Target, 4-diphosphocytidyl-2-C-methyl-D-erythritol kinase: MKAYAKANIFLKLTGFDSRKYHLLESRFILLKDVFDELELVDKESDSKKEFEIISNFKCENNIIQKAYLLLSRRYNNELKELFSKKSLKLTKNIPVCAGLGGGSSDCASFLLLINETLNLKLNLQELINLSIQLGSDIAFFLSGFHSANVSSCGEIIEEFEDDIPNLKWTFPQISCQTKAVYDEFDRGIFDFQKNNNQAQIYKKLSTKELLQNFKNKELNDLFTPCATLYPKMKSYLQEDFFLSGSGSSVFKVDR

Starting nanobody: DVQLVESGGGVVQPGGSLRLSCVASGYTFSISSMGWYRQAPGKEREKVAHIIFTGNTYYADSAKGRFTISRDESKNTVYLQMNSLRPEDTAAYYCRARVVNSAEDYWGQGTLVTVSS

Here is the predicted structure of the unmutated complex.
């Protein structure tokens, strides 16, 4: 089962909700060629863990653990029986802390895998509703959309009929901490009304039109905070590259 | 393998009506969206309408007020009711589906609609 990456074509910060989380307007696109893999494999007889995740890299993936616990509230016996015999094999290929949503995509894929394997018969809206308790970005990966305008904290999704040019990706070996980049934005000067006005224009345009007509700094409100916190990013951001999310992944139109 | 089979095309006079059907099969998870596209000879394929898993519908300007997209989940079928047909609606009509956990678009083989006197 493939857990695809996403990219942000534009990201405009438009306010705060009642909990002080950032409100945004963004274009998400699915990356066809960048994905993690999830599969159920036979549990090794010497494993003592109730829920075992086998990964090709040592990583902390608390969101899948939280998804297991959330499903256990209703399906505890079914999950215990399944994972007494199986382990979850997770092959990480999506760069972590890179603005590509790998953890959220893995979580979405886990929910889909368990729903199918255990025949829970949860419909897509029910899965999305569960996912909101785990993270706001998971809904896009559950939706099956290839391009969407995303709003609120990330959980409101509108499919967009897009025209996406060929993109060339660069994955700098720079770990951009999402919370730190958002905190740096908050310390700066920002105008939520201006950002919202720009977003209303951007959400009507194709990805091709956006990348032809606007610069990275205009499209992504996290550009300046990212460059300030992570000075090594500046060389990537000066070569007509566009920033995905809070970084560090960058892309340009492939000629 | 995901398969989409269109039906309901034909020849109709201006002002007439047709109902297109598209039956989906062979998907593992659920359908996230289904829609109708059309291609007239010598022109690019264009969207006509689509419906997403929430039931929300979206129409091209050329279809608004004349065409209605609907879905019957029990039959895995999407419909396009086309009323007040015009000669410029003459095209091959294609069903497209997007399915959960797939990066691919799935297309039917098309059904021909001809509007002429």
């Amino acid at each position: 089962m493939k857990a695809y990456a996403k990219a942000n074509i534009f990201l405009k910060l438009t306010g705060f909700d009642s909990r002080k989380y950032h409100l945004l307007e963004s274009r998400f696109i699915l990356l066809k060629d960048v994905f993690d893999e999830l599969e159920l494999v036979d549990k090794e007889s010497d494993s003592k863990k109730e829920f075992e995740i086998i990964s090709n890299f040592k990583c902390e993936n608390n969101i899948i653990q939280k998804a297991y616990l959330l499903l256990s509230r209703r399906y505890n016996n079914e999950l215990k029986e399944l994972f007494s015999k199986k382990s979850l094999k997770l092959t990480k290929n999506i760069p972590v802390c890179a603005g590509l949503g790998g953890g959220s995509s893995d979580c979405a894929s886990f929910l889909l895998l368990i729903n199918e394997t255990l025949n829970l018969k949860l419909n897509l809206q029910e899965l999305i509703n569960l996912s909101i308790q785990l993270g706001s970005d998971i809904a896009f990966f559950l939706s099956g959309f290839h391009s969407a305008n995303v709003s609120s904290c990330g959980e409101i999704i509108e499919e967009f009929e897009d025209d996406i040019p060929n993109l060339k990706w660069t994955f700098p070996q720079i770990s951009c901490q999402t919370k730190a980049v958002y905190d740096e934005f908050d310390r700066g000067i920002f105008d939520f009304q201006k950002n919202n006005n720009q977003a209303q224009i951007y959400k009507k345009l194709s990805t091709k039109e956006l990348l032809q007509n606007f610069k990275n700094k205009e499209l992504n409100d996290l550009f300046t905070p990212c460059a300030t916190l992570y000075p090594k990013m500046k060389s990537y951001l000066q070569e007509d590259f566009f920033l995905s999310g809070s970084g560090s992944s960058v892309f340009k139109v492939d000629r | 393998d995901v398969q989409l089979v269109e039906s309901g095309g034909g020849v109709v006079q201006p002002g007439g009506s047709l109902r297109l059907s598209c039956v989906a099969s062979g998907y593992t998870f659920s359908i996230s969206s289904m829609g109708w596209y059309r291609q007239a000879p010598g022109k690019e394929r264009e969207k006509v309408a689509h419906i997403i898993f929430t039931g929300n519908t979206y129409y091209a300007d050329s279809a608004k007020g004349r065409f209605t997209i609907s879905r019957d989940e029990s039959k895995n079928t999407v419909y396009l009711q086309m009323n007040s047909l015009r000669p410029e609606d003459t095209a091959a009509y294609y069903c497209r589906a997007r399915v959960v956990n797939s990066a691919e678009d799935y297309w039917g083989q098309g059904t021909l609609v001809t509007v002429s006197s």

The site combines a nonpolar patch (target Leu112, Leu124, Ile128 and Phe145), an acidic stretch (Glu159 and Glu161) and a flank formed by Tyr4, Lys32 and His146. Numbering is sequential along each chain, not by an antibody scheme. All structures and binding changes are computed, and none has been checked experimentally. Each variant is compared with the reference, the best design up to that point.

## Variant 1: A103M/E104L

In the binder's CDR3, Ala103 rests against target Tyr4 and Lys32, while Glu104 grazes His146. For this variant, predicted affinity stays about level, and the reference is kept. Met103 additionally reaches target Leu30, but binder Asp105 loses its hydrogen bond to His146, so gain and loss may cancel.

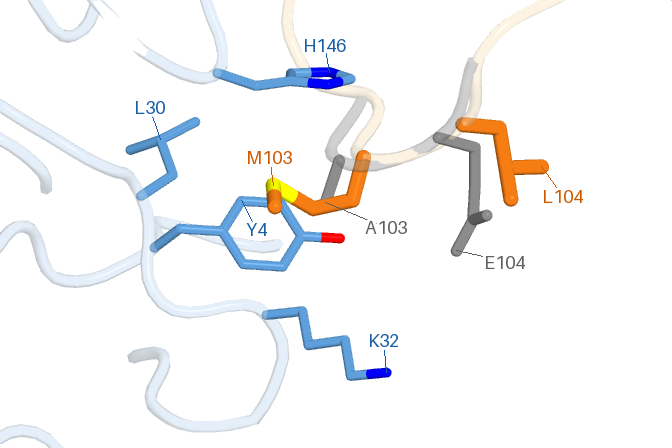
A103M/E104L near target Tyr4, Leu30, Lys32 and His146, with old side chains gray, new ones orange and target residues blue. Here and below, any dashes link polar atoms that lie close in one sampled model; the discussion ignores those that don't recur across predictions.

## Variant 2: T28Y/F29N

In CDR1, Thr28 brushes target Glu116, and Phe29 lies against Met1, Leu112 and Glu116. The pair reduces modelled binding and is dropped. Tyr28 finds no stable partner, and Asn29 only skims Glu116. Losing the ring's packing is a plausible cause, though binder Arg98 also loses its salt bridge to Glu161.

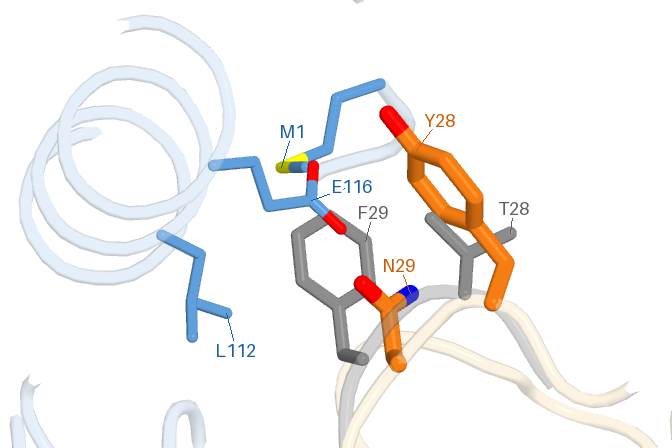
T28Y/F29N near target Met1, Leu112 and Glu116.

## Variant 3: V100Y/S102V

In CDR3, Val100 contacts target Leu112 and Leu124, and Ser102 makes a backbone hydrogen bond with His146. With these mutations, the predicted interaction is severely undermined, and both are discarded. No reliable binding orientation emerges. Crowding by tyrosine is possible, but the two effects cannot be separated.

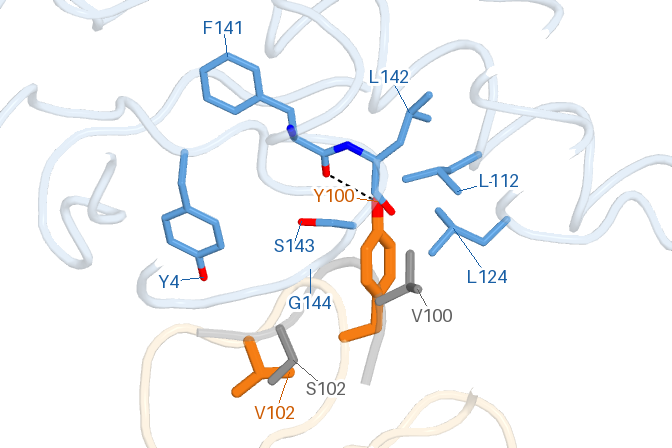
V100Y/S102V with target Tyr4, Leu112, Leu124 and Phe141 through Gly144.

## Variant 4: S102N

Binder Ser102, with its backbone hydrogen bond to target His146, now changes alone. After S102N, expected affinity is lower, so serine stays. Asn102 keeps that bond, and the contacts do not explain the decline.

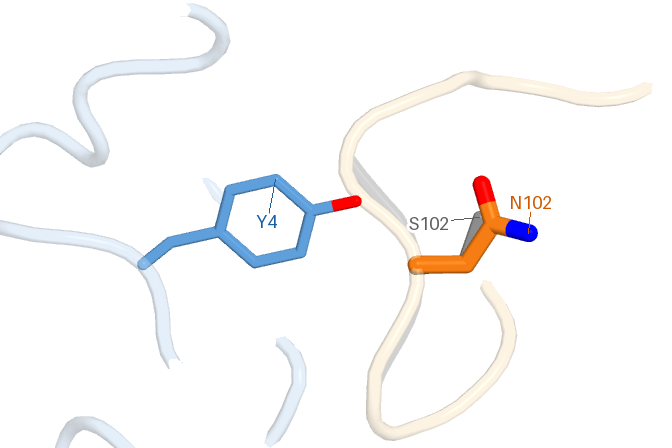
S102N beside target Tyr4.

## Variant 5: F53L/R96L

Phe53 in CDR2 sits against target Leu124, Ile128, Ser143 and Phe145, while Arg96 in CDR3 forms a salt bridge with Glu161. Were the binder to take on both leucines, the predicted result would be a large loss of binding, so neither is adopted. The complex cannot be modelled with confidence. Removing either the broad aromatic surface or the complementary charge could be responsible.

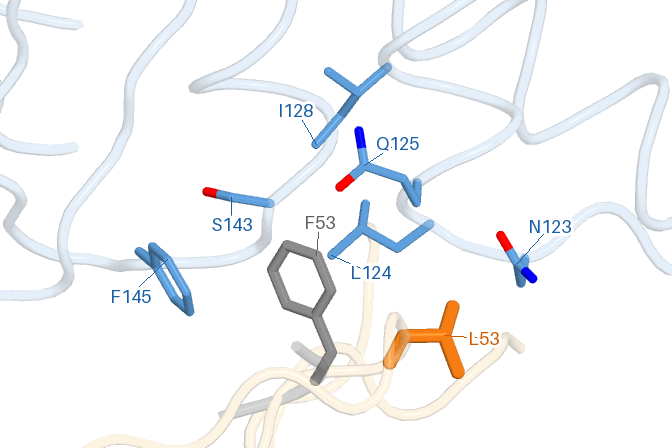
F53L among target Asn123, Leu124, Gln125, Ile128, Ser143 and Phe145.

## Variant 6: A103S

Binder Ala103 touches target Tyr4 and Lys32. For the A103S variant, computed affinity falls, and alanine is retained. Serine keeps both neighbours, but binder Arg98 loses its salt bridge to Glu161. A hydroxyl that gains no hydrogen bond may be a poor fit against these residues' nonpolar surfaces.

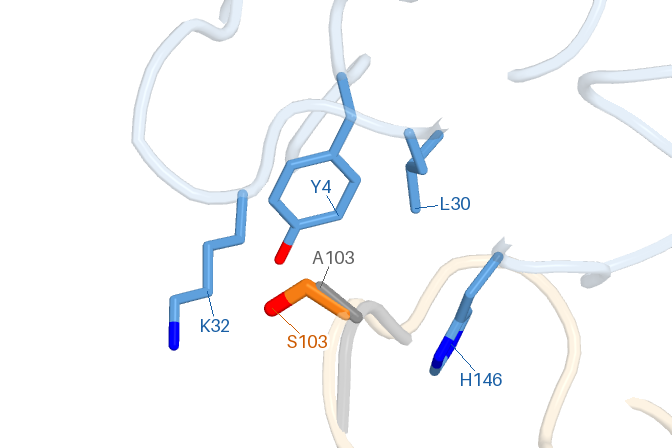
A103S near target Tyr4, Leu30, Lys32 and His146.

## Variant 7: V100M/N101G

In CDR3, Val100 meets target Leu112 and Leu124, and Asn101 touches Met1. The pair boosts predicted binding and becomes the reference. Met100 extends to target Leu127, while Gly101 forms a main-chain hydrogen bond with the backbone of Leu142. Nearby, hydrogen bonds to His146 from binder Ser102 and Asp105 give way to a backbone bond involving Ala103. A longer nonpolar side chain and a flexible glycine probably let the loop settle closer, though neither is tested alone.

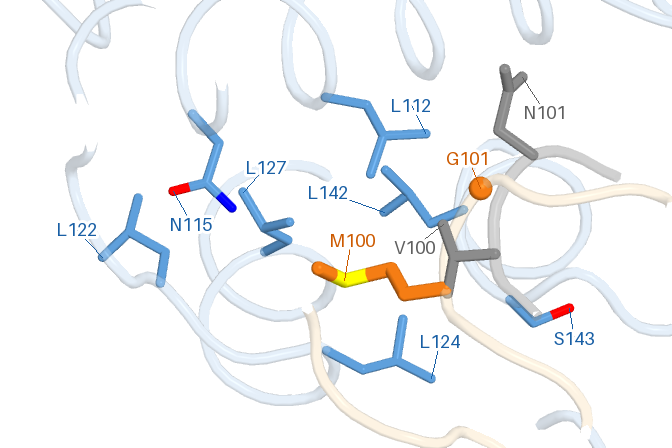
V100M/N101G with target Leu112, Asn115, Leu122, Leu124, Leu127, Leu142 and Ser143.

## Variant 8: R98I/A103L

Binder Arg98 hydrogen-bonds to target His146 and pairs with the charge of Glu159. Ala103 touches Tyr4 and shares a backbone hydrogen bond with His146. With both mutations, the modelled interaction is badly weakened, and the reference stands. The binder has no dependable placement. Isoleucine cannot supply arginine's polar contacts, a likely cost, but Leu103 may also contribute.

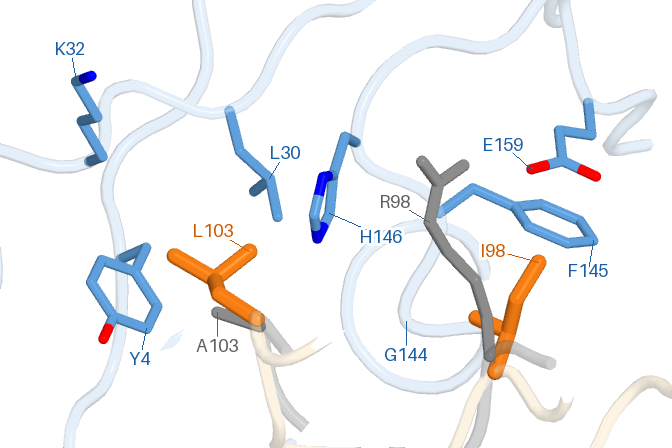
R98I/A103L near target Tyr4, Leu30, Lys32, Gly144, Phe145, His146 and Glu159.

## Variant 9: A103I

Binder Ala103, still engaging target Tyr4 and His146, changes alone. After A103I, predicted affinity is higher, and the mutation is carried forward. Ile103 preserves those contacts and adds Leu30 and Lys32, while binder Ile52 picks up Glu158. The branched side chain probably fills nonpolar space that alanine leaves open. Reach alone may not suffice, since methionine touched the same residues without benefit, albeit in an earlier design and alongside E104L.

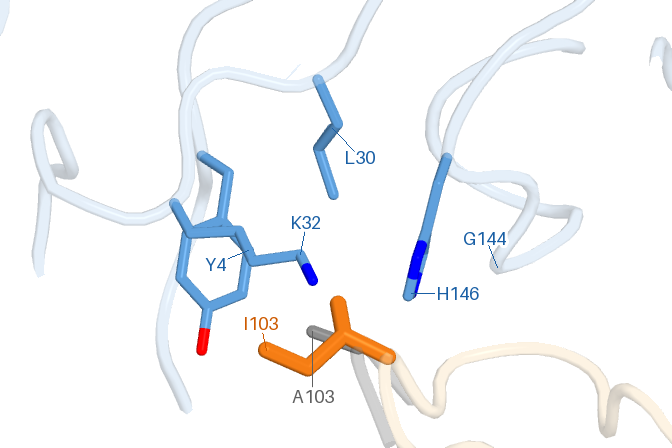
A103I with target Tyr4, Leu30, Lys32, Gly144 and His146.

## Variant 10: M100Y

Binder Met100 nestles among target Leu112, Asn123, Leu124 and Leu127. Were the binder to take on M100Y, a major loss of binding would be expected, so methionine remains. No convincing complex is obtained, as in variant 3, which also carries Tyr100. The leucine-lined pocket probably cannot accommodate a rigid ring with a polar tip.

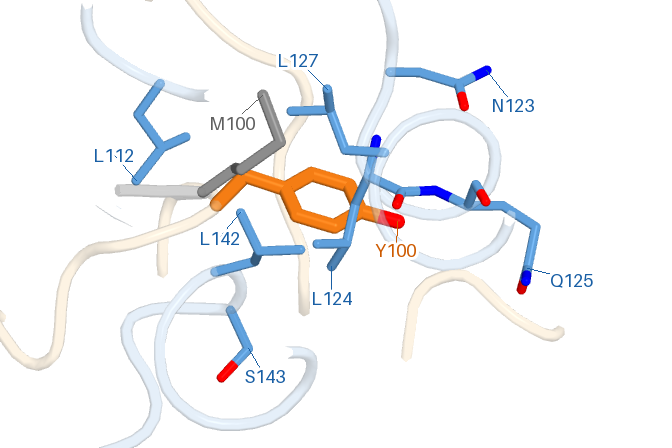
M100Y laid onto the earlier design's pose, with target Leu112, Asn123, Leu124, Gln125, Leu127, Leu142 and Ser143.

## Variant 11: F29Y/F53Y

Binder Phe29 now touches target Glu116, and Phe53 contacts Leu124, Ile128, Phe145 and Ile157. For the double tyrosine variant, predicted affinity rises, making it the reference. Tyr29 shifts to target Lys121, and Tyr53 keeps its ring contacts while adding Gln125. Binder His50 gains contact with Glu159, although Ser30 loses its hold on Asn123 and Leu124, and Arg96 its bridge to Glu161. Tyrosine may suit the polar rim of the nonpolar patch, but the gain cannot be assigned to either position.

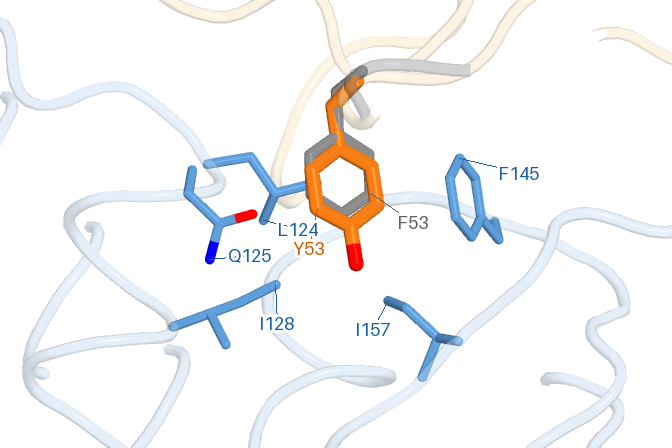
F53Y among target Leu124, Gln125, Ile128, Phe145 and Ile157.

## Variant 12: G101M/I103Q

Binder Gly101 bonds to the backbone of target Leu142, while Ile103 engages Tyr4 and His146. This pair sharply reduces computed binding and is set aside. Met101 lies against target Met1 and Leu112, and the Leu142 bond disappears, whereas Gln103 retains isoleucine's partners. Displacement of the loop at position 101 is a reasonable explanation, though glutamine's polarity may add to the loss.

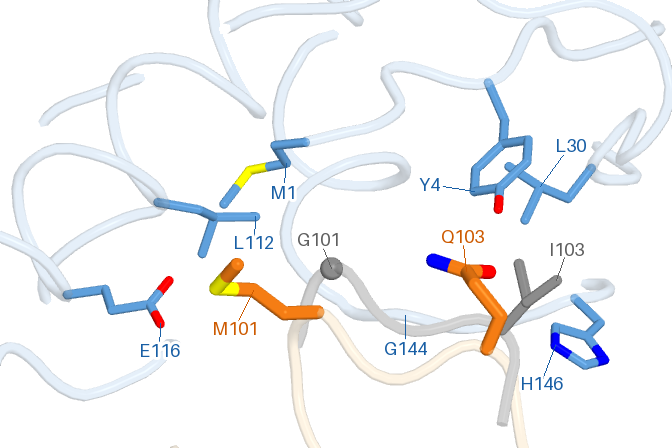
G101M/I103Q with target Met1, Tyr4, Leu30, Leu112, Glu116, Gly144 and His146.

## Variant 13: N56Y/R96K

Asn56 in CDR2 lightly touches target Glu158, and binder Arg96 now forms a salt bridge with Glu159. With these mutations, the predicted interaction is undermined, and neither is kept. Tyr56 settles against Glu158, but Lys96 makes no lasting target contact. Positive charge alone appears insufficient here, perhaps because lysine lacks arginine's reach and its flat, hydrogen-bonding end group.

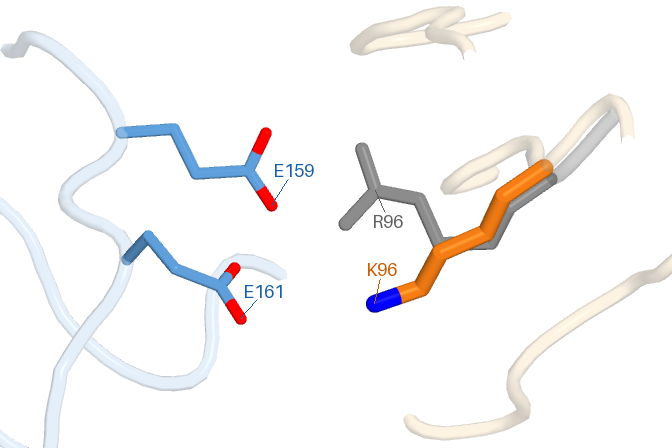
R96K near target Glu159 and Glu161.

## Variant 14: Y29E/M100L

Binder Tyr29 leans on target Lys121, and Met100 occupies the leucine-lined pocket. After Y29E/M100L, modelled affinity is about the same, and the reference is unchanged. Glu29 still touches Lys121, which binder Tyr27 now joins. Leu100 keeps Leu112, Leu124 and Leu127 but not Asn123. Unless opposing effects cancel, the pocket accepts either aliphatic residue, and position 29 does not require a ring in this design.

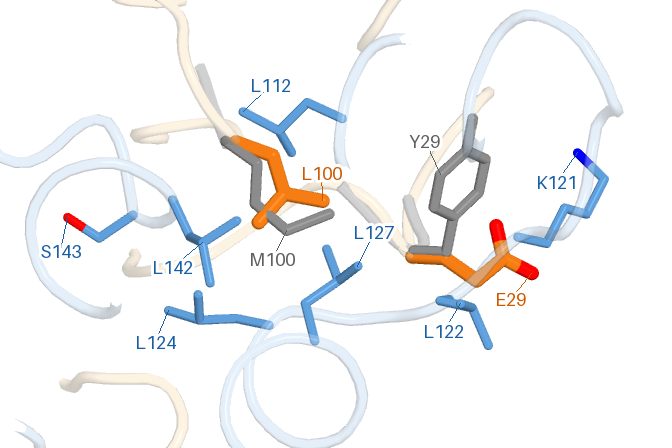
Y29E/M100L with target Leu112, Lys121, Leu122, Leu124, Leu127, Leu142 and Ser143.

## Variant 15: S32F/S102Q

Ser32 in CDR1 hydrogen-bonds to the backbone of target Ser143 and fits against Phe145, while binder Ser102 now only skirts Gly144 and His146. Adopting both mutations would bring a steep predicted loss of binding, so both serines stay. The binding geometry becomes uncertain. Phenylalanine removes the hydroxyl and may crowd a close contact, but glutamine is also suspect, given the decline with Asn102.

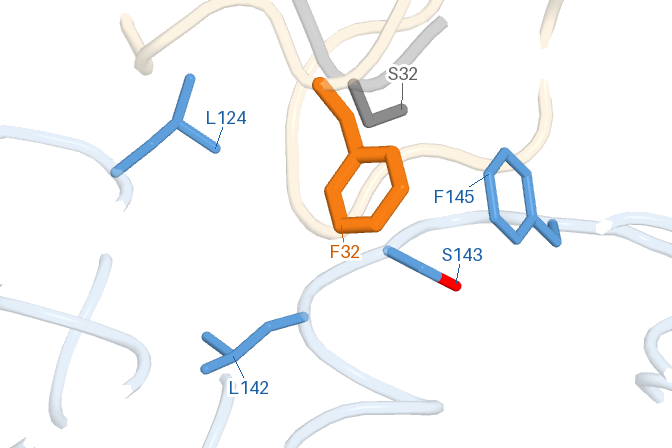
S32F near target Leu124, Leu142, Ser143 and Phe145.

## Final design and target preferences

The best design is variant 11, carrying F29Y/F53Y/V100M/N101G/A103I. It has a confidently modelled interface and is predicted to bind far better than the starting nanobody.

Final sequence: DVQLVESGGGVVQPGGSLRLSCVASGYTYSISSMGWYRQAPGKEREKVAHIIYTGNTYYADSAKGRFTISRDESKNTVYLQMNSLRPEDTAAYYCRARVMGSIEDYWGQGTLVTVSS

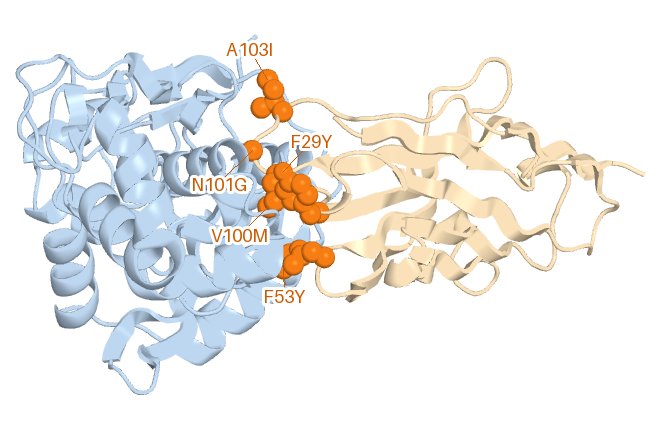
The final complex, with the target pale blue, the binder pale orange and side chains that differ from the start as orange spheres.

On the nonpolar patch, the predictions favor methionine or leucine at binder position 100 and an aromatic residue at 53, where tyrosine belongs to the best combination. They favor glycine at 101, next to the backbone of target Leu142, and isoleucine at 103, against Tyr4. On the acidic stretch, they favor keeping binder Arg96 and Arg98 opposite Glu159, supported by untested hydrogen bonds from Ser33, Tyr37, His50 and Tyr58 to target Glu158, Glu159 and Glu161. Small serines are preferred at binder positions 32 and 102.

The clearest substitutions to avoid, each predicted to weaken binding on its own, are tyrosine at 100, asparagine at 102 and serine at 103. Replacing either arginine, enlarging Ser32 or Gly101, and removing the ring at 53 also look unfavorable, although that evidence comes only from paired mutations.